Q: A tryptophan sits in the middle of the helical site on this target, an ArsR/SmtB family metalloregulator from Actinomycetota. The binder is a 94-residue miniprotein.

Target sequence: MDVFAVLAEPARRRILDRLRRSESSVGELVRELSMGQPAVSKHLKVLREAGLVSSRTAAQQRIYRVEPRPLAALDEWLAPYRRLWDDRLDALEAHLDRQE

Starting binder: SLEKQINDVLREIVEALRDIEKEPMLLLGIIPYGDELGDIIENAPSREEFYIQMSDLFSSVAKKVVEYPSPDNEEHKRLADEFVKLVEELEALQ

This is the structural model for those sequences.
Amino acid sequence: MDVFAVLAEPARRRILDRLRRSESSVGELVRELSMGQPAVSKHLKVLREAGLVSSRTAAQQRIYRVEPRPLAALDEWLAPYRRLWDDRLDALEAHLDRQE
Amino acid sequence: SLEKQINDVLREIVEALRDIEKEPMLLLGIIPYGDELGDIIENAPSREEFYIQMSDLFSSVAKKVVEYPSPDNEEHKRLADEFVKLVEELEALQ
Repeated sequence: MDVFAVLAEPARRRILDRLRRSESSVGELVRELSMGQPAVSKHLKVLREAGLVSSRTAAQQRIYRVEPRPLAALDEWLAPYRRLWDDRLDALEAHLDRQE
Repeated sequence: SLEKQINDVLREIVEALRDIEKEPMLLLGIIPYGDELGDIIENAPSREEFYIQMSDLFSSVAKKVVEYPSPDNEEHKRLADEFVKLVEELEALQ
């Protein structure tokens, strides 16, 4: 499943946003995101299979972290669209300045 | 004046959107609206129609953005709602 299809699910985006701040166990994600443990585990499996997160075992817990390289590729892919949006916002500000 | 208030809120919306576009997932949801924004700037036939089309556009954008709830995204939604209300007030004066 490609990165865009994986990220279309809002719950998976919430999980990634939380893991971006710091690595976490399933229990921490369940508590902090107010999501049921079966849903968190299912989404983590999809994210791991897509390469967006990885896990390790520490103190009898599985700790998940975001994988930065696939996200860097996504960010690079989005850069031209971000610039187009910036250019449109610049045009809007210029339009407002001309009204003054 | 009412137009000054509208323009002040629009500038706040622009500032909020510059932060929003930095988030890949938020940007992905709003990409289609960029062309419409450009079209309104280039082609709106009057200042009043410009404000009406902008209020419709930024209302739609705000709905996409709050699919990811956060204090910043909710504040952006509040700004978009305020903008709509001000444009409705402008229309009522016609």

What surrounds the tryptophan?

A: Target Trp85 lies between an oily patch, including Phe4, Leu78 and Tyr81, and a stripe formed by Leu89, Leu92 and Leu96. Charged residues line the edges, and the binder meets this surface with three helices. Every structure and binding effect described here is computed, not measured.

Q: The starting binder is the first incumbent, the design to beat. What does mutating it with Arg47Gln/Tyr68Trp do?

A: The variant scores about level. Gln47 hydrogen-bonds to target Gln99, which the arginine simply rests against. Trp68 stays against target Arg13 but loses the tyrosine's hydrogen bond.

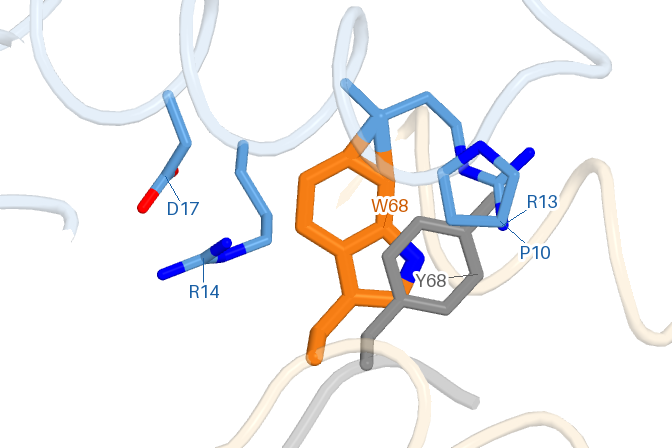
Tyr68Trp near target Arg13, Arg14 and Asp17, with the old side chain gray, the new one orange and target residues blue. The close-ups each come from a single predicted structure, whose polar contacts are dashed; some don't hold up in repeat predictions, and the text doesn't count them.

Q: What about Lys22Met/Met25Asp?

A: Predicted affinity is lower. Lys22 only grazes target Arg82, whereas Met25 lies against target Arg13, and neither replacement keeps a lasting contact. Aspartate forms no salt bridge with that arginine. Losing methionine's long nonpolar chain may be the cost, though the mutations are not separated.

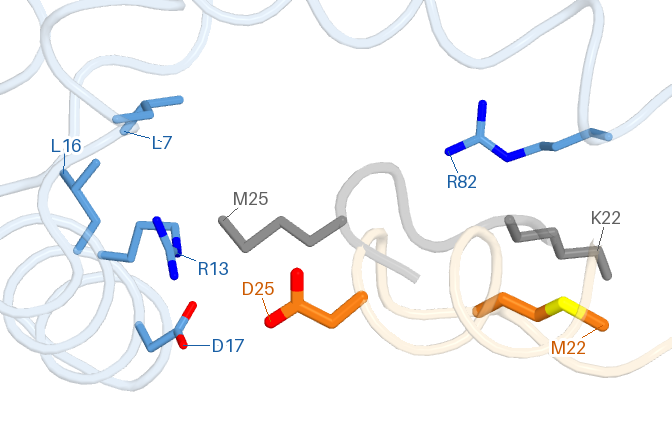
Met25Asp and Lys22Met with target Leu7, Arg13 and Arg82.

Q: And Arg18Met/Arg47Lys?

A: The predicted effect is neutral. Met18 gives up salt bridges to target Asp86, Asp90 and Glu93 but still covers Leu89, while Lys47 retains the contact with target Gln99. Those bridges seem dispensable, perhaps because water competes for charges at an interface's edge.

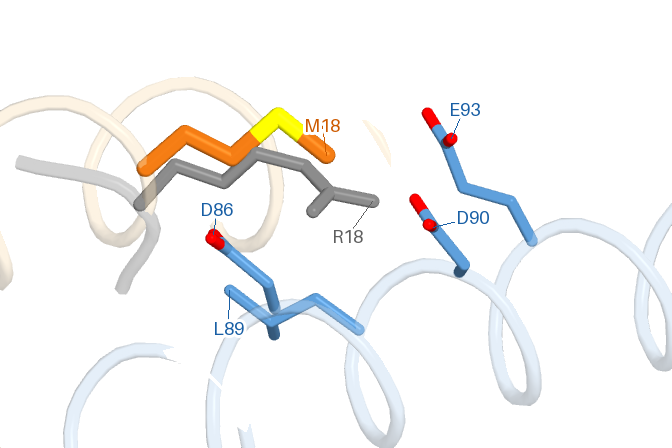
Arg18Met beside target Asp86, Leu89, Asp90 and Glu93.

Q: How does Met25Gln/Leu37Gln fare?

A: It scores far below the incumbent, and no reliable bound arrangement emerges. In the incumbent, Met25 touches target Arg13, and Leu37 meets target Trp85 and Arg88. Polar amides plausibly make poor substitutes for these greasy side chains, but either mutation could be responsible.

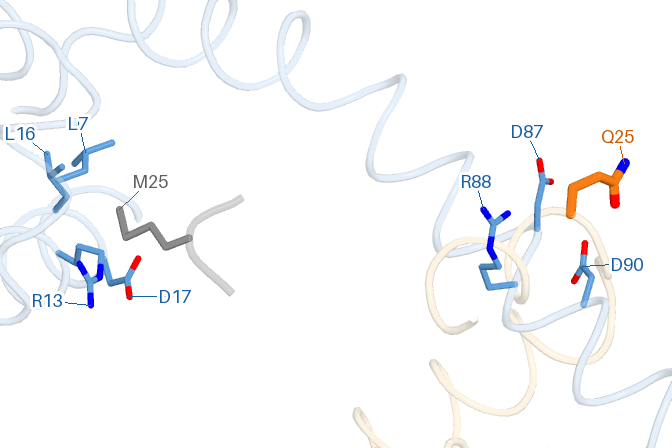
Met25Gln, with the variant overlaid on the earlier pose, near target Leu7, Arg13 and Asp17.

Q: What follows from Glu21Lys/Ile31Leu?

A: Predicted affinity hardly moves. Lys21 turns a like-charge encounter with target Asp86 into a salt bridge, and Leu31 adds target Trp77 and Leu78 to its contact with Tyr81. Meanwhile binder Leu17 loses touch with target Trp85 and binder Ile30 loses its backbone hydrogen bond there, possibly offsetting the gains.

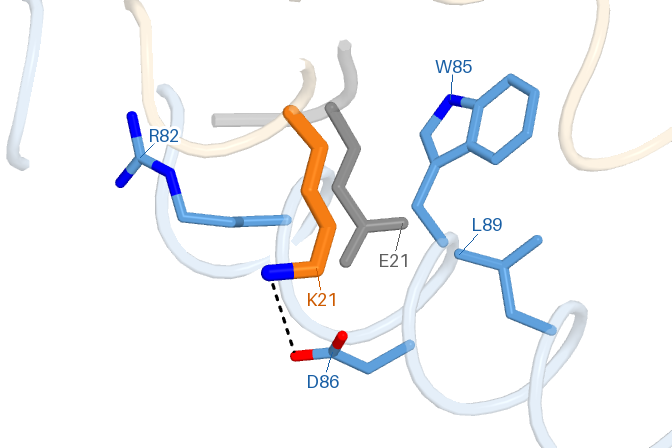
Glu21Lys with target Arg82, Trp85 and Asp86.

Q: Next is Leu10Ile/Arg11Thr.

A: The modelled interaction stays about as strong. Ile10 keeps target Leu96 and also reaches Leu92. The short Thr11 merely brushes the target, abandoning arginine's salt bridges to Asp97 and Glu100. Again, peripheral charge pairs appear to be expendable.

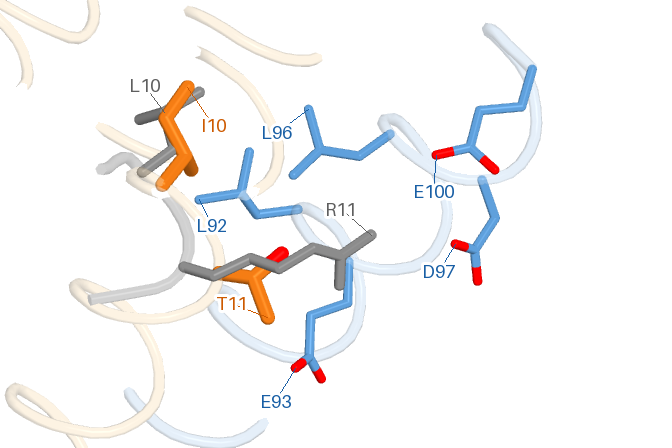
Arg11Thr and Leu10Ile near target Leu92, Leu96, Asp97 and Glu100.

Q: What does Tyr68Trp do alone?

A: It scores roughly even with the incumbent. The larger ring lies against target Arg13 and Asp17 but lacks the tyrosine's hydrogen bond to Arg13, apparently a fair exchange.

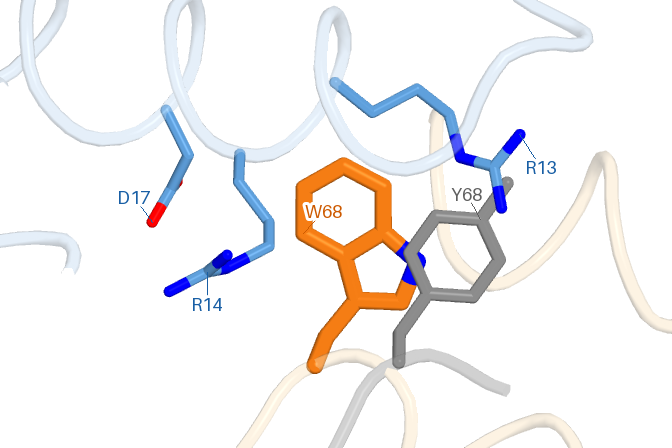
Tyr68Trp beside target Arg13, Arg14 and Asp17.

Q: And Pro24Ala/Leu37Met?

A: The pair is predicted to weaken binding sharply, leaving the binder's placement uncertain. Pro24 only skims target Asp75 and Leu78, but its rigid ring may shape the start of the binder's second helix. Flexible methionine may also fit against target Trp85 less well than branched leucine. Neither explanation is isolated.

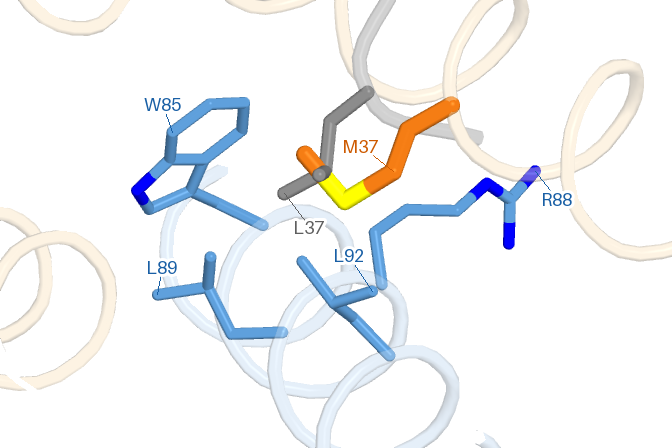
Leu37Met with target Trp85, Arg88, Leu89 and Leu92.

Q: What happens with Glu21Gln?

A: Predicted affinity is essentially unchanged. The neutral amide hydrogen-bonds to target Asp86 and touches Trp85, although binder Leu17 loses that ring. Removing the like charge is evidently not enough by itself.

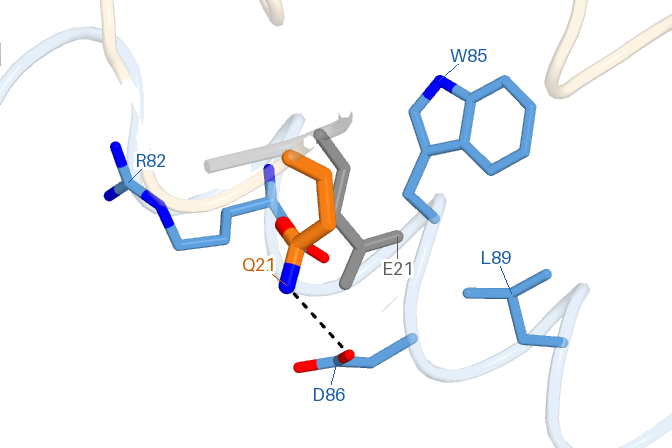
Glu21Gln next to target Arg82, Trp85 and Asp86.

Q: How about Ile41Thr/Pro69Gly?

A: The modelled interaction gets stronger, and this variant becomes the incumbent. Ile41 touches target Ala91 and Leu92; the smaller Thr41 touches Ala91 and His95, while binder Met54 now reaches Leu92 and binder Tyr33 meets target Trp85. Neither residue at position 69 holds a target contact, though glycine could loosen that binder loop. The credit belongs to the pair.

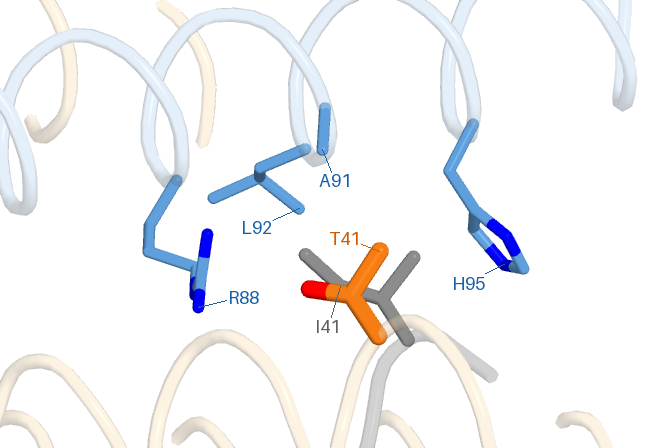
Ile41Thr with target Ala91, Leu92 and His95.

Q: On that background, what does Glu21Ile/Arg47Gln do?

A: It scores above the incumbent, and both mutations are carried forward. Ile21 keeps the backbone hydrogen bond to target Arg82, drops the negative charge near Asp86 and nestles against Trp85. Gln47 hydrogen-bonds to target Gln99 as binder Tyr51 stops doing so. Since lysine and glutamine at position 21 also reach Trp85 without a gain, a fully nonpolar side chain may be what helps, but Gln47 could contribute.

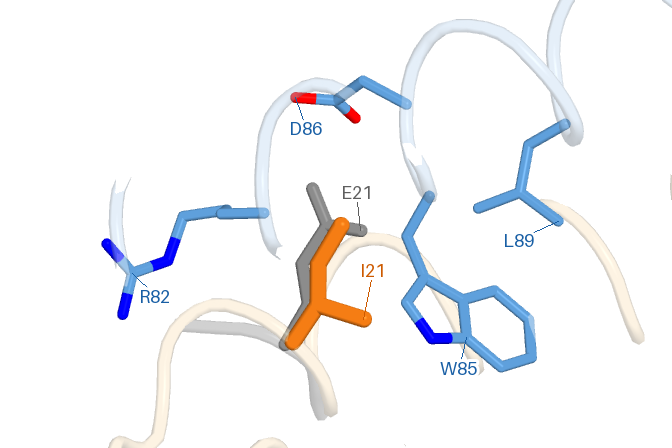
Glu21Ile beside target Arg82, Trp85 and Asp86.

Q: And Tyr68Leu?

A: The predicted effect is negative. Leucine preserves the backbone hydrogen bond to target Arg13 but loses the side-chain packing there. A flat aromatic ring probably offers the arginine a better surface.

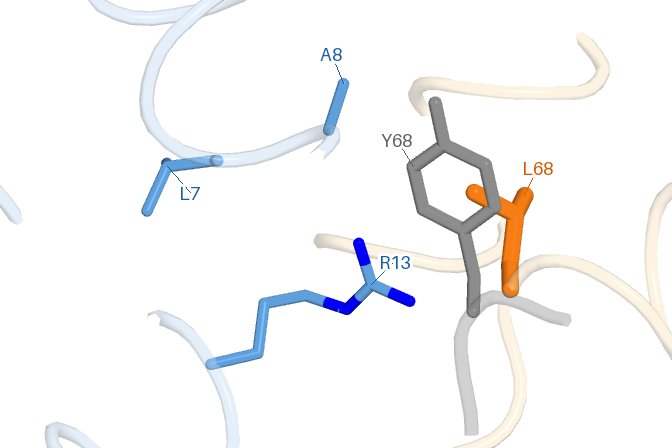
Tyr68Leu near target Leu7, Ala8 and Arg13.

Q: What about Ile21Asp/Leu37Trp?

A: Predicted affinity is much lower. Asp21 loses target Trp85 and puts a negative charge back beside Asp86. Trp37 keeps leucine's partners and adds target Leu92 and a hydrogen bond to the Arg88 backbone, yet binder Tyr33 comes away from Trp85. Repulsion, crowding or both may outweigh the new contacts.

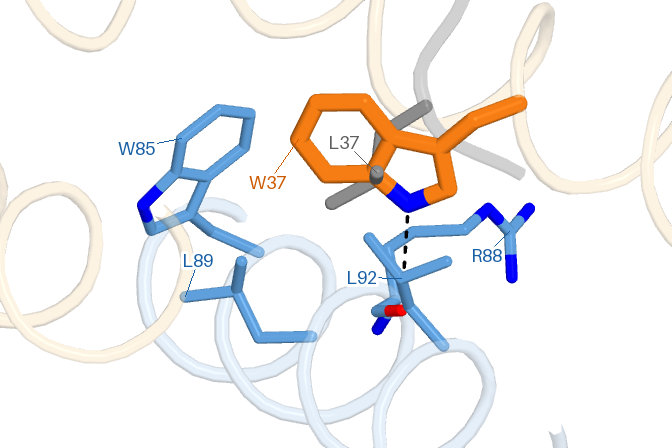
Leu37Trp with target Trp85, Arg88, Leu89 and Leu92.

Q: How does Leu37Tyr/Gln47Ile compare?

A: It scores below the incumbent. Tyr37 keeps target Trp85 and Leu89 but loses Arg88. Ile47 has no side-chain amide to hydrogen-bond with target Gln99 and makes only glancing contact. Either loss could matter.

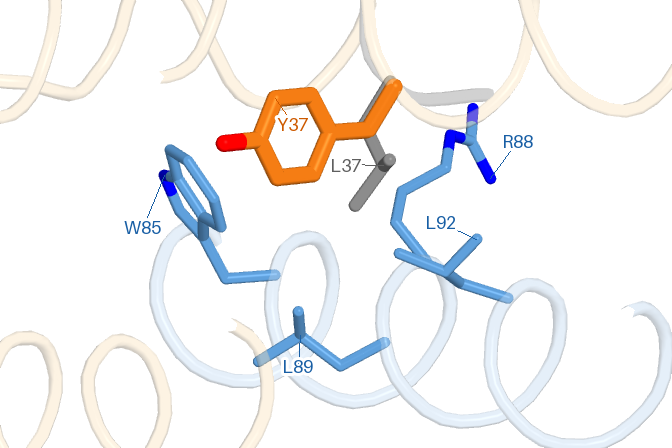
Leu37Tyr among target Trp85, Arg88 and Leu89.

Q: And Glu3Ile/Ile31Thr?

A: The modelled interaction gets much weaker. Glu3 scarcely reaches target Gln99, and Ile3 has no lasting contact. Ile31 spans target Phe4, Trp77 and Tyr81, whereas Thr31 retains only Tyr81. A smaller, polar residue in this aromatic cluster is the likelier cause, although it is not tested alone.

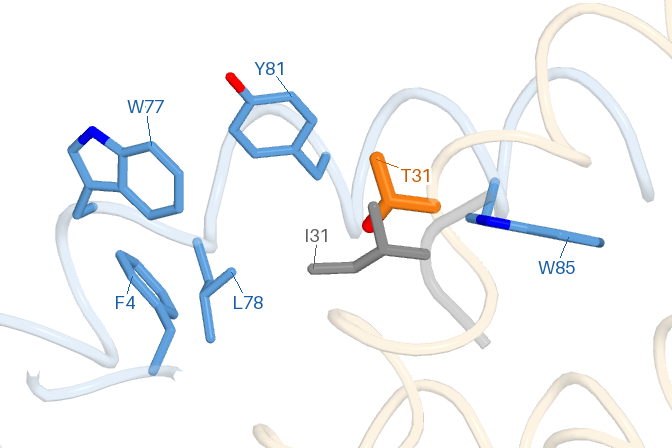
Ile31Thr with target Phe4, Trp77 and Tyr81.

Q: What comes of Pro24Ala/Tyr68Arg?

A: It scores far below the incumbent, with no trustworthy model of the complex. Arginine would replace the ring against target Arg13 with a like charge. Pro24 sits lightly against target Asp75, Leu78 and Arg82. Both variants containing Ala24 lose a dependable placement, which casts suspicion on that mutation without proving it responsible.

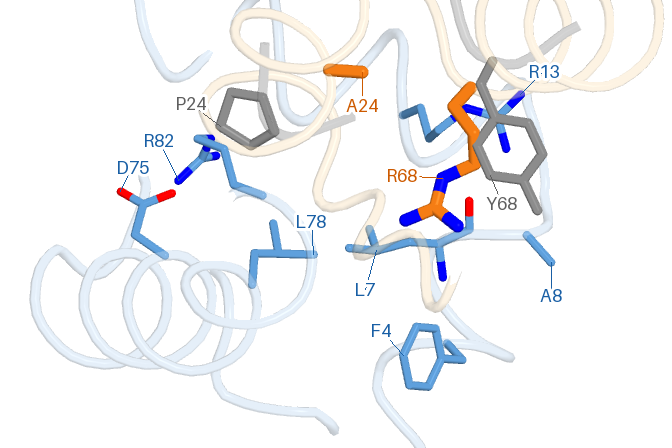
Tyr68Arg and Pro24Ala, with the variant overlaid on the earlier pose, near target Arg13, Asp75 and Leu78.

Q: What does Tyr68Trp do on the present incumbent?

A: Here it is predicted to strengthen binding, so it is kept. Trp68 retains the tyrosine's packing and backbone hydrogen bond with target Arg13 and extends to Leu7 and Ala8. On the starting binder, the same mutation misses those two residues and is neutral. The intervening changes, perhaps the neighboring Gly69, may let the ring settle differently.

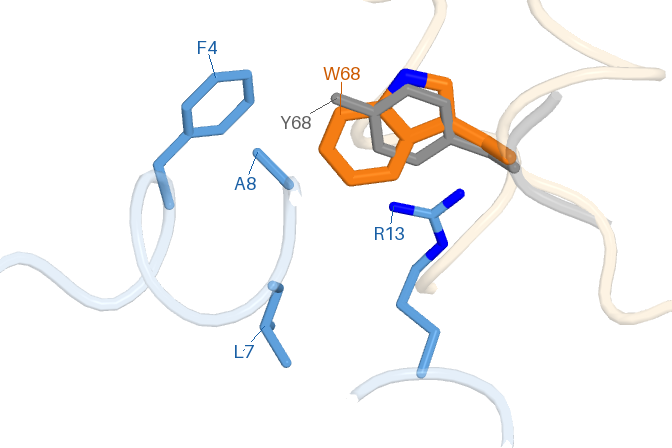
Tyr68Trp with target Phe4, Leu7, Ala8 and Arg13.

Q: And Val14Ile?

A: Predicted affinity stays about the same, so valine remains. Ile14 keeps target Leu89 and Leu92 and adds Glu93, while binder Phe58 loses Leu92. The extra carbon seems only to redistribute contacts.

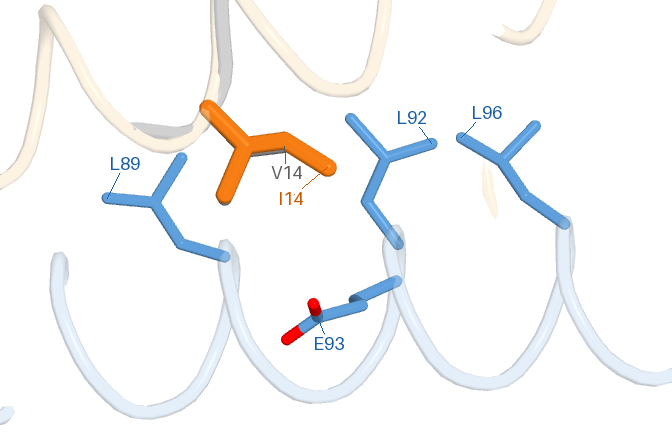
Val14Ile beside target Leu89, Leu92 and Glu93.

Q: Which design is best overall?

A: The one carrying Glu21Ile/Ile41Thr/Arg47Gln/Tyr68Trp/Pro69Gly. It scores far above the starting binder, and its interface is predicted with confidence.

Final binder: SLEKQINDVLREIVEALRDIIKEPMLLLGIIPYGDELGDITENAPSQEEFYIQMSDLFSSVAKKVVEWGSPDNEEHKRLADEFVKLVEELEALQ

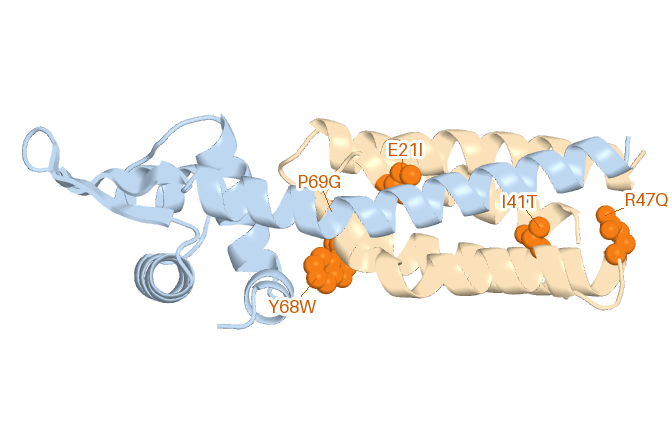
The whole final complex, with the target pale blue, the binder pale orange and side chains that differ from the start as orange spheres.

Q: What does this target want from a binder?

A: The predictions favor nonpolar cover around target Trp85, supplied by binder Leu17, Ile21, Leu27, Ile30, Tyr33 and Leu37. Binder Leu10, Val14, Phe50, Met54 and Phe58 continue that cover along the target's leucine stripe. Position 31 suits isoleucine or leucine against the target's aromatic cluster. Position 68 suits an aromatic ring against target Arg13, preferably tryptophan when it can also reach Leu7 and Ala8.

At the rim, the predictions favor Gln47 facing target Gln99, and the small Thr41 together with Gly69, though these gains come from paired mutations. The salt bridges of binder Arg11 and Arg18 seem to matter less.

The models argue against polar replacements for binder Met25 and Ile31, aspartate at position 21, and leucine or arginine at position 68. They also favor leaving Pro24 and Leu37 alone: every variant altering either has lower predicted affinity, although each carries a second mutation.